# Editing a nanobody against an Arthrobacter excisionase

An arginine on a helix of the excisionase from Arthrobacter sp. H-02-3 sat where the first and second binding loops of a nanobody converged. Nearby, a second target helix offered acidic side chains.

Target sequence: MVNDLLAPTELGARLGKSQAALAQWRYLGVGPKFIKLGRNIRYRASDVEAWLDRQTMQRTGDTADGAS

Starting nanobody: QVQLVESGGGSVQAGGSLRLSCAASGSTLRILVMGWFRQAPGKEREGVAALRTLTGRTYYADSVKGRFTVSLDNAKNTVYLQMNSLKPEDTALYYCAARYTGYRGFYRPEEYDYWGQGTQVTVSA

A model of the two together, with the target as the first chain:
């Protein structure tokens, strides 16, 4: 079952990113949107998905053709 | 490293149903998209269905919409393809595929990092 909210440890495991890398992304404002629940950080799965959608065209040599 | 093993293929008469399974093992937490592809003799491999693992959102080729359903059992690291109302045109070798990167082009085989060996589905008239 897909979890609506991901802890930073869970997101790191899914993306292959260290906790330090995720923290740096939050500081720089370049990663997925996140929610502060007091001192805890959480990510909505839909926000991570939206962020991943924006990243899909960023690799060198990528084509613009995403049809079919 | 990810290993994908398909099963559940076989022969069935038109109108019948089959359920394919794709068991994933290895570094499965990083899999972002699971896809099903098929290849009939003399034709190019084509995308059939895909599932985004973060949200469970699914996508289907027009030729199978309403007949096929893809689902994920996270506890078993297994993706299923339920195929109903099968037609002779569905005869093909069916492949499971997985990718760590990219989030578009679900039906483009070159976007997938890992592939199973395939399972044969044969639908007789």
């Amino acid at each position: 079952m897909v979890n609506d909210l991901l802890a930073p440890t869970e997101l790191g495991a899914r993306l292959g990113k260290s906790q330090a890398a995720l923290a740096q992304w939050r500081y720089l404002g370049v990663g997925p949107k996140f929610i502060k629940l007091g001192r805890n950080i959480r990510y909505r799965a839909s926000d991570v998905e939206a962020w991943l959608d924006r990243q899909t065209m960023q690799r060198t040599g990528d084509t613009a053709d995403g049809a079919s | 490293q990810v290993q994908l093993v398909e099963s559940g293929g076989g022969s069935v008469q038109a109108g019948g149903s089959l359920r394919l399974s794709c068991a994933a093992s290895g570094s499965t937490l990083r899999i972002l998209v699971m896809g099903w592809f098929r290849q009939a003799p003399g034709k190019e491999r084509e995308g059939v269905a895909a599932l985004r693992t973060l949200t469970g959102r699914t996508y289907y080729a027009d030729s199978v919409k309403g007949r096929f359903t893809v689902s994920l059992d996270n506890a078993k690291n297994t993706v299923y393809l339920q195929m109903n109302s099968l037609k002779p045109e569905d005869t093909a070798l069916y492949y499971c595929a997985a990718r760590y990167t990219g989030y578009r082009g679900f039906y483009r085989p070159e976007e997938y990092d890992y592939w199973g060996q395939g399972t044969q589905v044969t639908v007789s008239a």

All structures and effects described here came from a prediction model and may not reflect real binding. Residues are numbered sequentially along each chain, without an antibody numbering scheme.

At the start, the binder's CDR1 and CDR2 met that arginine, target Arg14. CDR2 also touched target Glu49 and Asp53, while CDR3 reached target Glu49, Leu52, Thr56 and Asp65. Each round edited the incumbent, meaning the best design so far, and was judged against it.

## Round 1: p.Arg52Ser + p.Tyr103Ile

The p.Arg52Ser + p.Tyr103Ile variant was predicted to bind more tightly than the starting design. In CDR2, Arg52 had formed salt bridges with target Glu49 and Asp53, whereas Ser52 hydrogen-bonded to Glu49. In CDR3, Ile103 kept the tyrosine's contact with target Glu49, left Leu52, and moved its backbone hydrogen bond from Thr56 to Asp53. Binder Arg104 gained a backbone bond to Asp53 too, while binder Leu54 lost touch with target Arg14.

Smaller side chains may have let CDR3 settle against the acidic helix, though neither edit was tested alone. Both were carried forward.

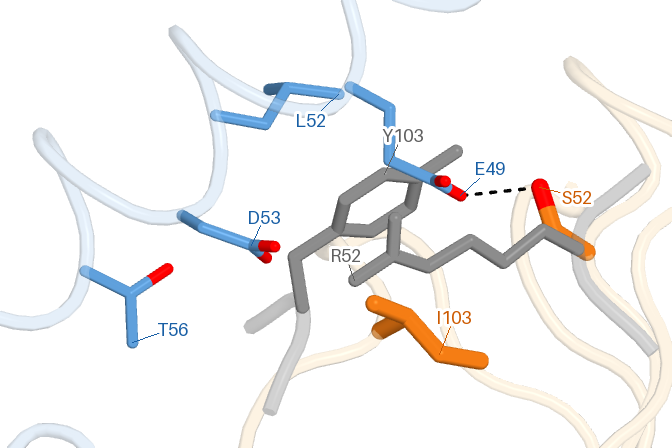
Edits p.Arg52Ser + p.Tyr103Ile near target Glu49, Leu52, Asp53 and Thr56, with old side chains gray, new ones orange and target residues blue. In every panel, a dashed line is a polar contact in that particular model; a bond that most other predictions lack is treated as absent in the text.

## Round 2: p.Asp113Arg

Given p.Asp113Arg, the binder was expected to bind better. Neither side chain at this CDR3 position held a lasting contact with the target, so contacts did not explain the gain. Reversing a negative charge may have suited the acidic site from a distance, or altered the loop's shape. The edit joined the incumbent.

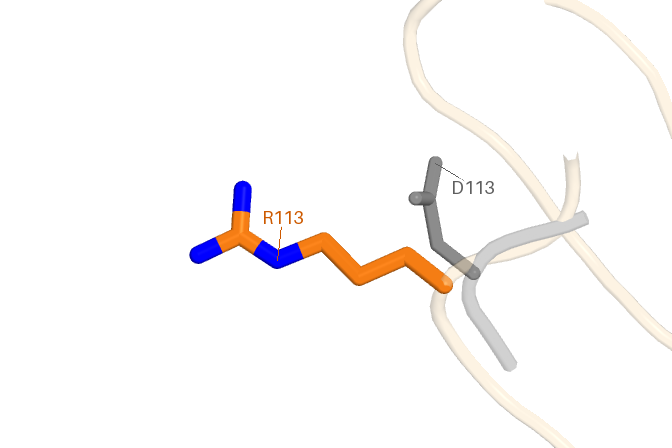
Edit p.Asp113Arg, with no target residue near enough to draw.

## Round 3: p.Arg30Met + p.Leu54Trp + p.Gly102Tyr

The edits p.Arg30Met + p.Leu54Trp + p.Gly102Tyr yielded a far weaker predicted grip, and the model could not place the binder reliably. In the incumbent, CDR1's Arg30 lay against target Leu15 and Gly16, CDR2's Leu54 against Glu49, and CDR3's Gly102 grazed Leu52, Asp53 and Thr56. Large aromatic rings may have crowded the interface, but the cause was not isolated. The incumbent stayed.

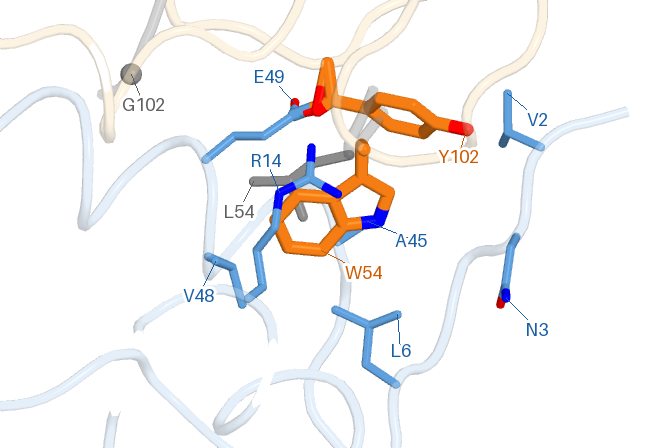
Edits p.Leu54Trp + p.Gly102Tyr, with target residues including Arg14, Ala45, Val48 and Glu49.

## Round 4: p.Arg30Thr + p.Tyr100Arg

The p.Arg30Thr + p.Tyr100Arg variant was predicted to bind about as well as the incumbent. Thr30 rested against target Arg14 in place of Leu15 and Gly16, perhaps an even trade. Position 100, in CDR3, made no persistent contact as tyrosine or arginine. Neither edit was kept.

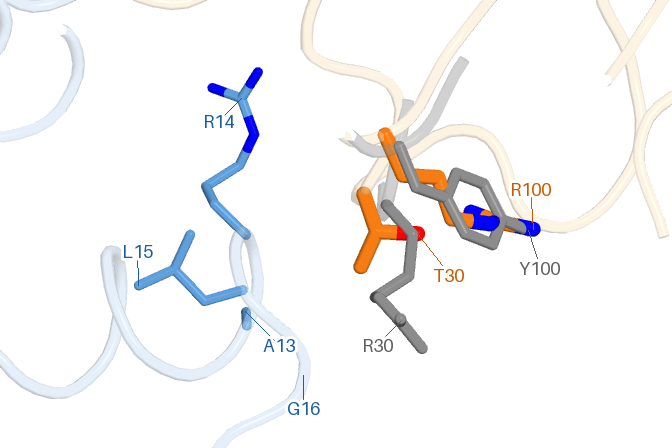
Edits p.Arg30Thr + p.Tyr100Arg, with target Ala13, Arg14, Leu15 and Gly16.

## Round 5: p.Gly102Arg + p.Arg104Gln

With p.Gly102Arg + p.Arg104Gln, the binder was expected to bind far worse. Arg102 did form salt bridges with target Glu49 and Asp53. However, Arg104 had provided a backbone bond to target Asp53, contact with Met57 and a salt bridge to Asp62, while Gln104 only brushed Thr56 and Met57.

The binder moved on the target. Its Thr53 gained a backbone bond to target Arg14, but Ile31 lost its own, and Ile103 let go of Glu49 and Asp53. The new salt bridges apparently could not repay the disrupted fit, and the variant was dropped.

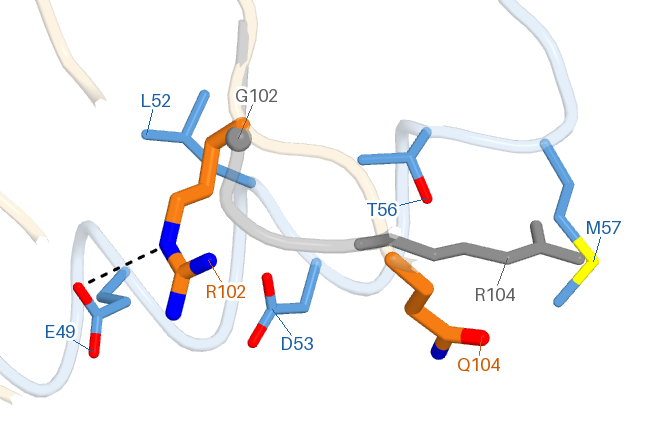
Edits p.Gly102Arg + p.Arg104Gln near target Glu49, Asp53, Thr56 and Met57, with the old binder overlaid on the new pose.

## Round 6: p.Glu111Ile

The edit p.Glu111Ile yielded a predicted grip about as firm as the incumbent's. This CDR3 position had no stable target contact before or after. Binder Thr55 lost its hydrogen bond to target Glu49 at no evident cost. The incumbent stood.

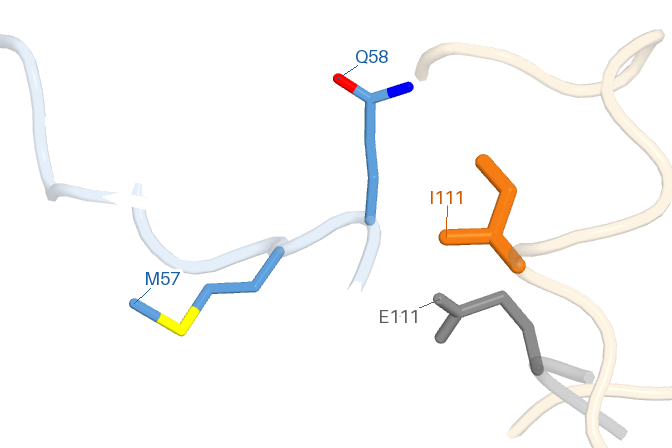
Edit p.Glu111Ile, with target Met57 and Gln58.

## Round 7: p.Tyr100Arg + p.Glu110Arg + p.Glu111Ile

The p.Tyr100Arg + p.Glu110Arg + p.Glu111Ile variant was predicted to match the incumbent's binding. None of these CDR3 positions engaged the target consistently in either design. The loop became considerably more positive, so charge alone seemed insufficient, even beside an acidic site. The variant was set aside.

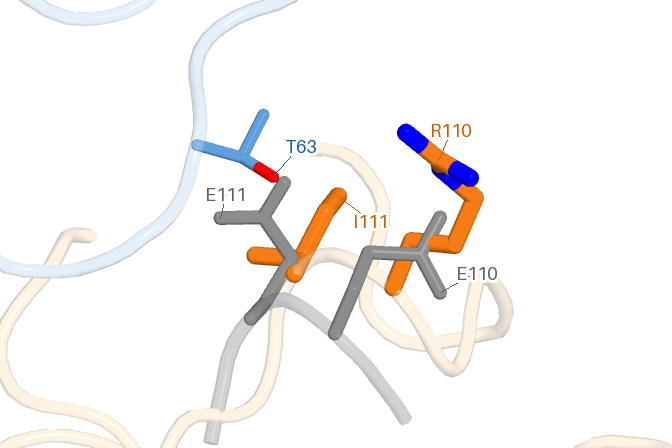
Edits p.Glu110Arg + p.Glu111Ile, with target Thr63.

## Round 8: p.Leu29Asp + p.Arg30Asp + p.Ile31Glu

Given p.Leu29Asp + p.Arg30Asp + p.Ile31Glu, the binder was expected to bind far worse, and no dependable arrangement of the complex emerged. In the incumbent's CDR1, Leu29 and Ile31 made backbone hydrogen bonds with target Arg14, and Arg30 lay along Leu15 and Gly16. Acids might seem natural partners for an arginine, but clustered carboxylates repel one another and are costly to shield from water. They may have distorted the backbone that held Arg14. The edits were discarded.

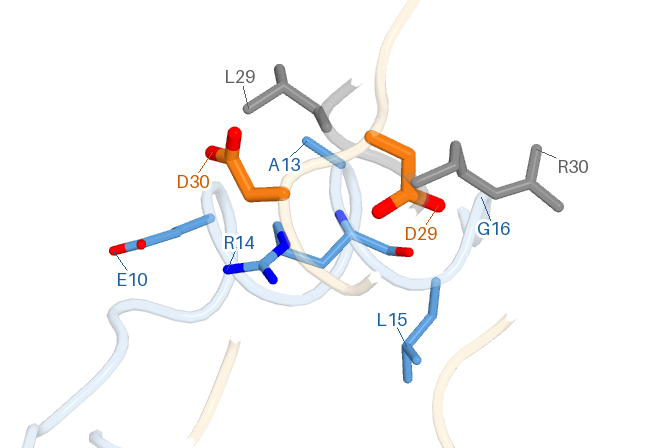
Edits p.Leu29Asp + p.Arg30Asp near target Glu10, Ala13, Arg14, Leu15 and Gly16, with the variant overlaid on the earlier pose.

## Round 9: p.Thr53Leu + p.Leu54Gly + p.Arg104Val

The edits p.Thr53Leu + p.Leu54Gly + p.Arg104Val yielded a much looser predicted grip, with the binder's placement uncertain. They removed the Thr53 hydroxyl that could bond to target Arg14, the Leu54 side chain beside target Glu49, and the Arg104 charge that paired with target Asp62. Any of these losses could have mattered. The incumbent remained.

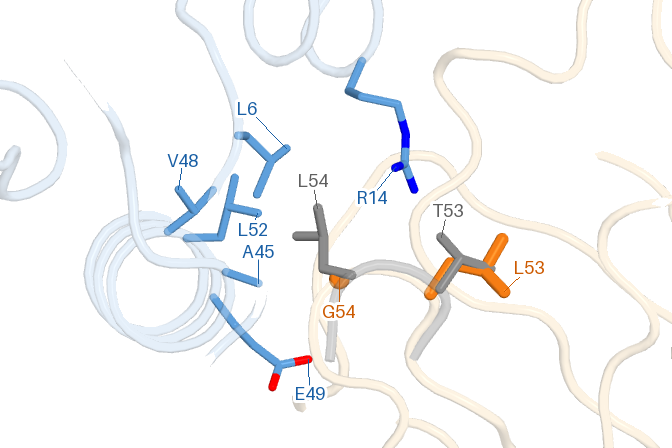
Edits p.Thr53Leu + p.Leu54Gly near target Arg14, Ala45, Val48 and Glu49, with the variant overlaid on the earlier pose.

## Round 10: p.Gly102Asn + p.Ile103Phe

The p.Gly102Asn + p.Ile103Phe variant was predicted to bind less tightly. Asn102 hydrogen-bonded to target Asp53 and Thr56, which glycine had only skimmed. Yet Phe103 kept just faint contact with Glu49 and Asp53, and the backbone bonds from binder positions 103 and 104 to Asp53 disappeared. Binder Arg30 also left target Leu15. As in round 5, new side-chain bonds seemed a poor exchange for close backbone contact. Neither edit was retained.

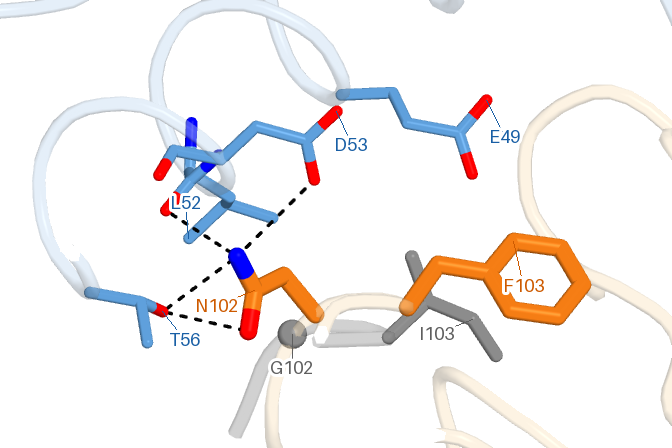
Edits p.Gly102Asn + p.Ile103Phe, with target Glu49, Leu52, Asp53 and Thr56.

## Round 11: p.Tyr100Arg

With p.Tyr100Arg alone, the binder was expected to bind much as before. Where tyrosine had made no lasting contact, arginine only grazed Gly66 and Ser68 in the target's tail, probably too lightly to matter. The incumbent was unchanged.

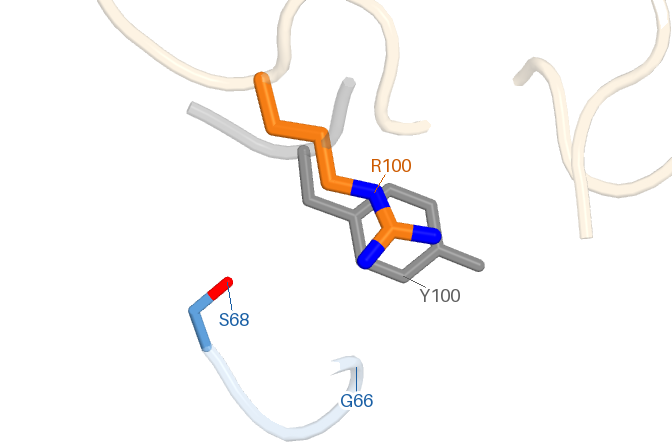
Edit p.Tyr100Arg, with target Gly66 and Ser68.

## Round 12: p.Tyr100Arg + p.Thr101Gly + p.Glu111Ile

The edits p.Tyr100Arg + p.Thr101Gly + p.Glu111Ile yielded a firmer predicted grip. None of these CDR3 positions had held the target before. Now Gly101 brushed target Leu52 and Asp65, Ile111 brushed Asp65, and Arg100 remained unengaged. Binder Thr55 lost its hydrogen bond to target Glu49.

Such light contacts hardly explained the gain. The edits at 100 and 111 had each been neutral alone, which pointed toward the glycine and its backbone freedom, though it may have needed its partners. All three were carried forward.

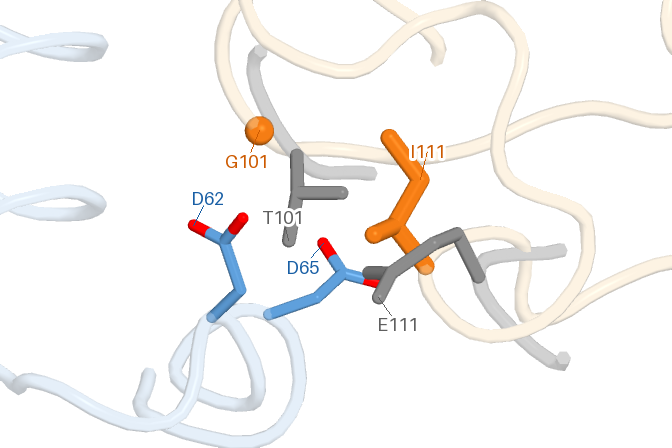
Edits p.Thr101Gly + p.Glu111Ile, with target Asp62 and Asp65.

## Round 13: p.Ser52Thr + p.Tyr112Met + p.Arg113Phe

The p.Ser52Thr + p.Tyr112Met + p.Arg113Phe variant was predicted to bind far less tightly. Thr52 kept serine's hydrogen bond to target Glu49 and added packing there. Position 112, in CDR3, stayed clear of the target, and Phe113 lost the arginine's slight touch on target Asp65.

The binder repositioned, with Leu29 meeting target Ala13 and Arg14 and Leu32 meeting target Leu52. Meanwhile Ile31 lost its backbone bond to Arg14, and Ile103 left Glu49. Altered support for CDR3 was one possible cause. The variant was dropped.

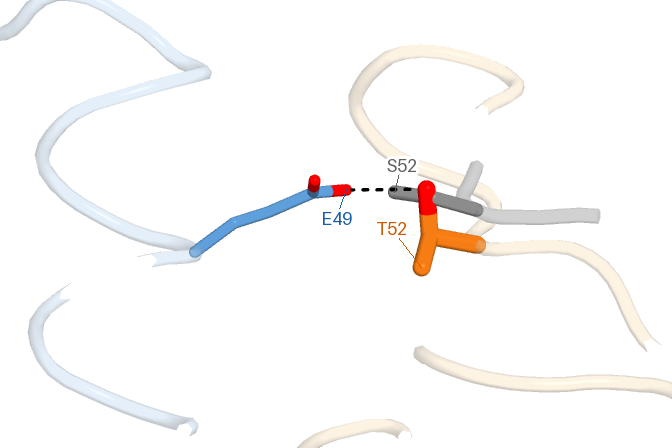
Edit p.Ser52Thr, with target Glu49.

## Round 14: p.Glu110Arg

Given p.Glu110Arg, the binder was expected to bind about the same. Unlike the unengaged glutamate, Arg110 lightly touched target Ser68. Binder Arg104 gained contact with target Ala64, and binder Arg108 a salt bridge to Asp65. These additions at the possibly mobile tail brought no clear benefit, and the incumbent stayed.

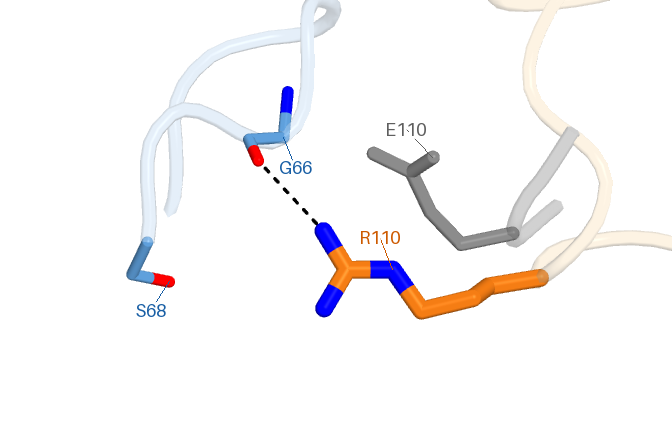
Edit p.Glu110Arg, with target Gly66 and Ser68.

## Round 15: p.Thr53Ser + p.Thr55Val + p.Tyr112Trp

The edits p.Thr53Ser + p.Thr55Val + p.Tyr112Trp yielded a far weaker predicted grip, and the model found no convincing placement. In CDR2, Thr53 had hydrogen-bonded to target Arg14, and Thr55 had rested against Ala45 and Glu49. The substitutions looked mild, but one removed a methyl group and the other a hydroxyl beside an acid. Replacing Tyr112 could also have acted indirectly. None was kept.

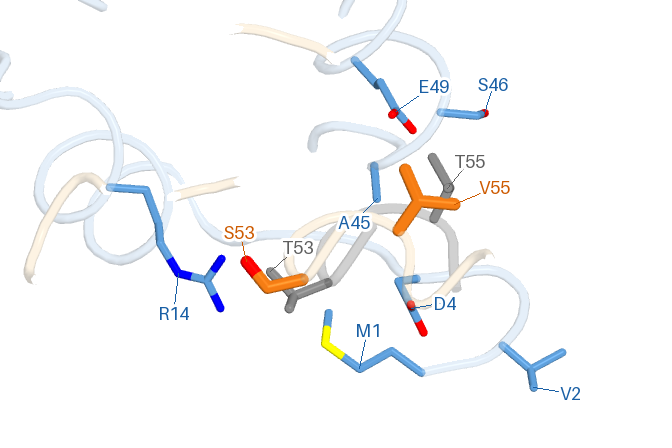
Edits p.Thr53Ser + p.Thr55Val, with target residues including Arg14, Ala45, Ser46 and Glu49.

## Round 16: p.Arg30Thr

The p.Arg30Thr variant was predicted to bind about as well as the incumbent. Threonine again traded target Leu15 and Gly16 for Arg14, and binder Ile31 lost its backbone bond to Arg14. Position 30 apparently did not require a positive charge, nor was that bond indispensable. The incumbent stood.

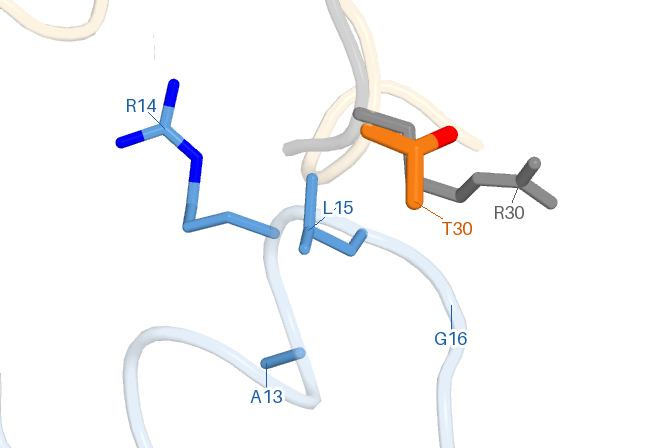
Edit p.Arg30Thr, with target Ala13, Arg14, Leu15 and Gly16.

## Round 17: p.Arg30Phe + p.Tyr112Ile

With p.Arg30Phe + p.Tyr112Ile, the binder was expected to bind far worse. Phe30 lay against target Ala13 and Gly16, leaving Leu15, while position 112 still made no regular contact. The binder shifted: Leu29 gained packing with target Arg14 and Thr55 a bond to Glu49, but Leu54 and Ile103 both lost Glu49.

Every variant replacing Tyr112 had fared much worse, suggesting a role in supporting CDR3, although other edits always accompanied it. The pair was discarded.

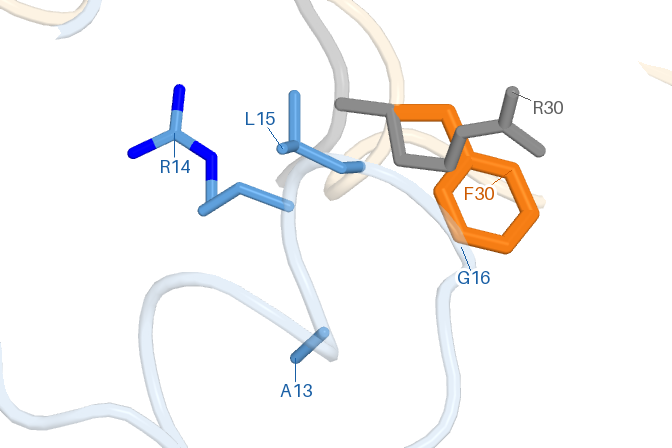
Edit p.Arg30Phe, with target Ala13, Arg14, Leu15 and Gly16.

## Round 18: p.Arg57Lys + p.Phe106Trp + p.Glu110Arg

The edits p.Arg57Lys + p.Phe106Trp + p.Glu110Arg yielded a firmer predicted grip. Arg110 now lay against target Asp65 and hydrogen-bonded to its backbone, where glutamate had made no stable contact. Position 57 in CDR2 and position 106 in CDR3 stayed off the target. Because p.Glu110Arg alone had been neutral, its companions may have helped position it or contributed indirectly. All three entered the incumbent.

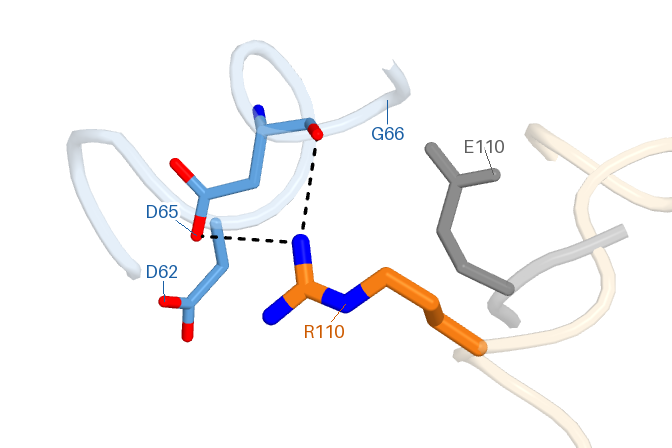
Edit p.Glu110Arg, with target Asp62, Asp65 and Gly66.

## Round 19: p.Thr53Lys

The p.Thr53Lys variant was predicted to bind less tightly. Threonine's hydrogen bond to target Arg14 gave way to one made through the lysine's backbone. The binder moved, bringing Thr55 and Lys57 to target Val2, while Leu29 met target Ala13 and lost its backbone bond to Arg14. A long, positive side chain probably suited the arginine's surroundings less well than threonine did. The edit was not kept.

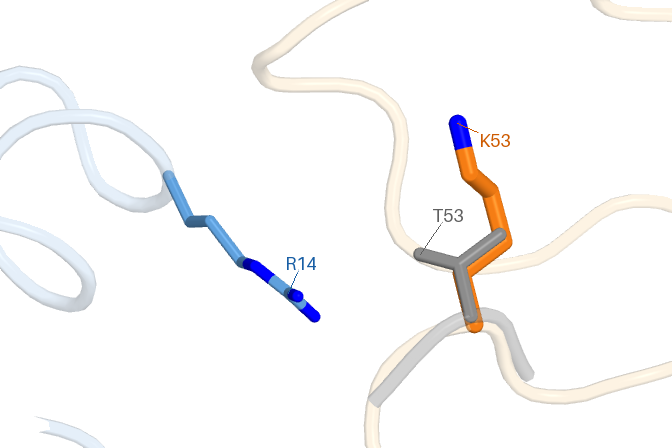
Edit p.Thr53Lys, with target Arg14.

## The final design

The best design came from round 18 and carried p.Arg52Ser + p.Arg57Lys + p.Tyr100Arg + p.Thr101Gly + p.Tyr103Ile + p.Phe106Trp + p.Glu110Arg + p.Glu111Ile + p.Asp113Arg. It was predicted to bind far better than the starting nanobody, with moderate confidence in the modelled interface.

Final nanobody: QVQLVESGGGSVQAGGSLRLSCAASGSTLRILVMGWFRQAPGKEREGVAALSTLTGKTYYADSVKGRFTVSLDNAKNTVYLQMNSLKPEDTALYYCAARRGGIRGWYRPRIYRYWGQGTQVTVSA

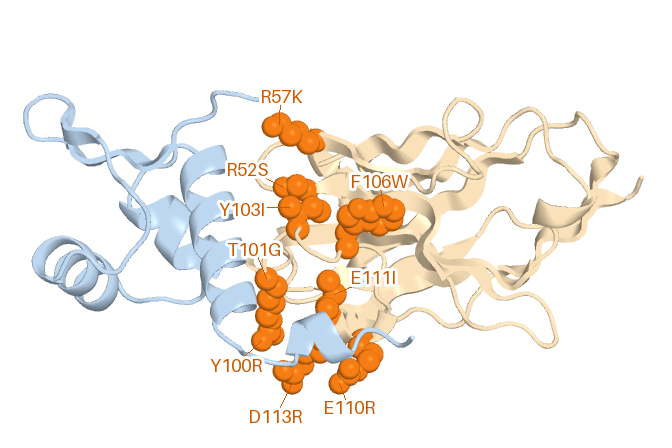
The final complex, with the target pale blue, the binder pale orange and side chains that differ from the start as orange spheres.

## What this target wants from a binder

The predictions favored holding target Arg14 with the backbone of binder Leu29 and Ile31, packing from Leu32, and a hydrogen bond from the short, polar Thr53. Binder position 30 accepted arginine or threonine.

Along the target's acidic helix, they favored modest side chains and a close approach. Binder Ser52 bonded to Glu49, while Leu54, Thr55 and Ile103 packed around it and reached Ala45 and Val48. With glycines at 101 and 102, the backbone of binder Ile103 and Arg104 bonded to target Asp53, and Arg104 also lay against Met57. Farther out, arginine was favored at binder position 113 and, in combination, at 110 beside target Asp65.

The predictions disfavored lysine at binder position 53. On the evidence of combined edits only, they also disfavored an acidic run in CDR1, bulk at 54, 102 or 103, and replacing Arg104 or Tyr112. Extra salt bridges and hydrogen bonds were not favored when they came at the expense of the backbone fit against target Asp53.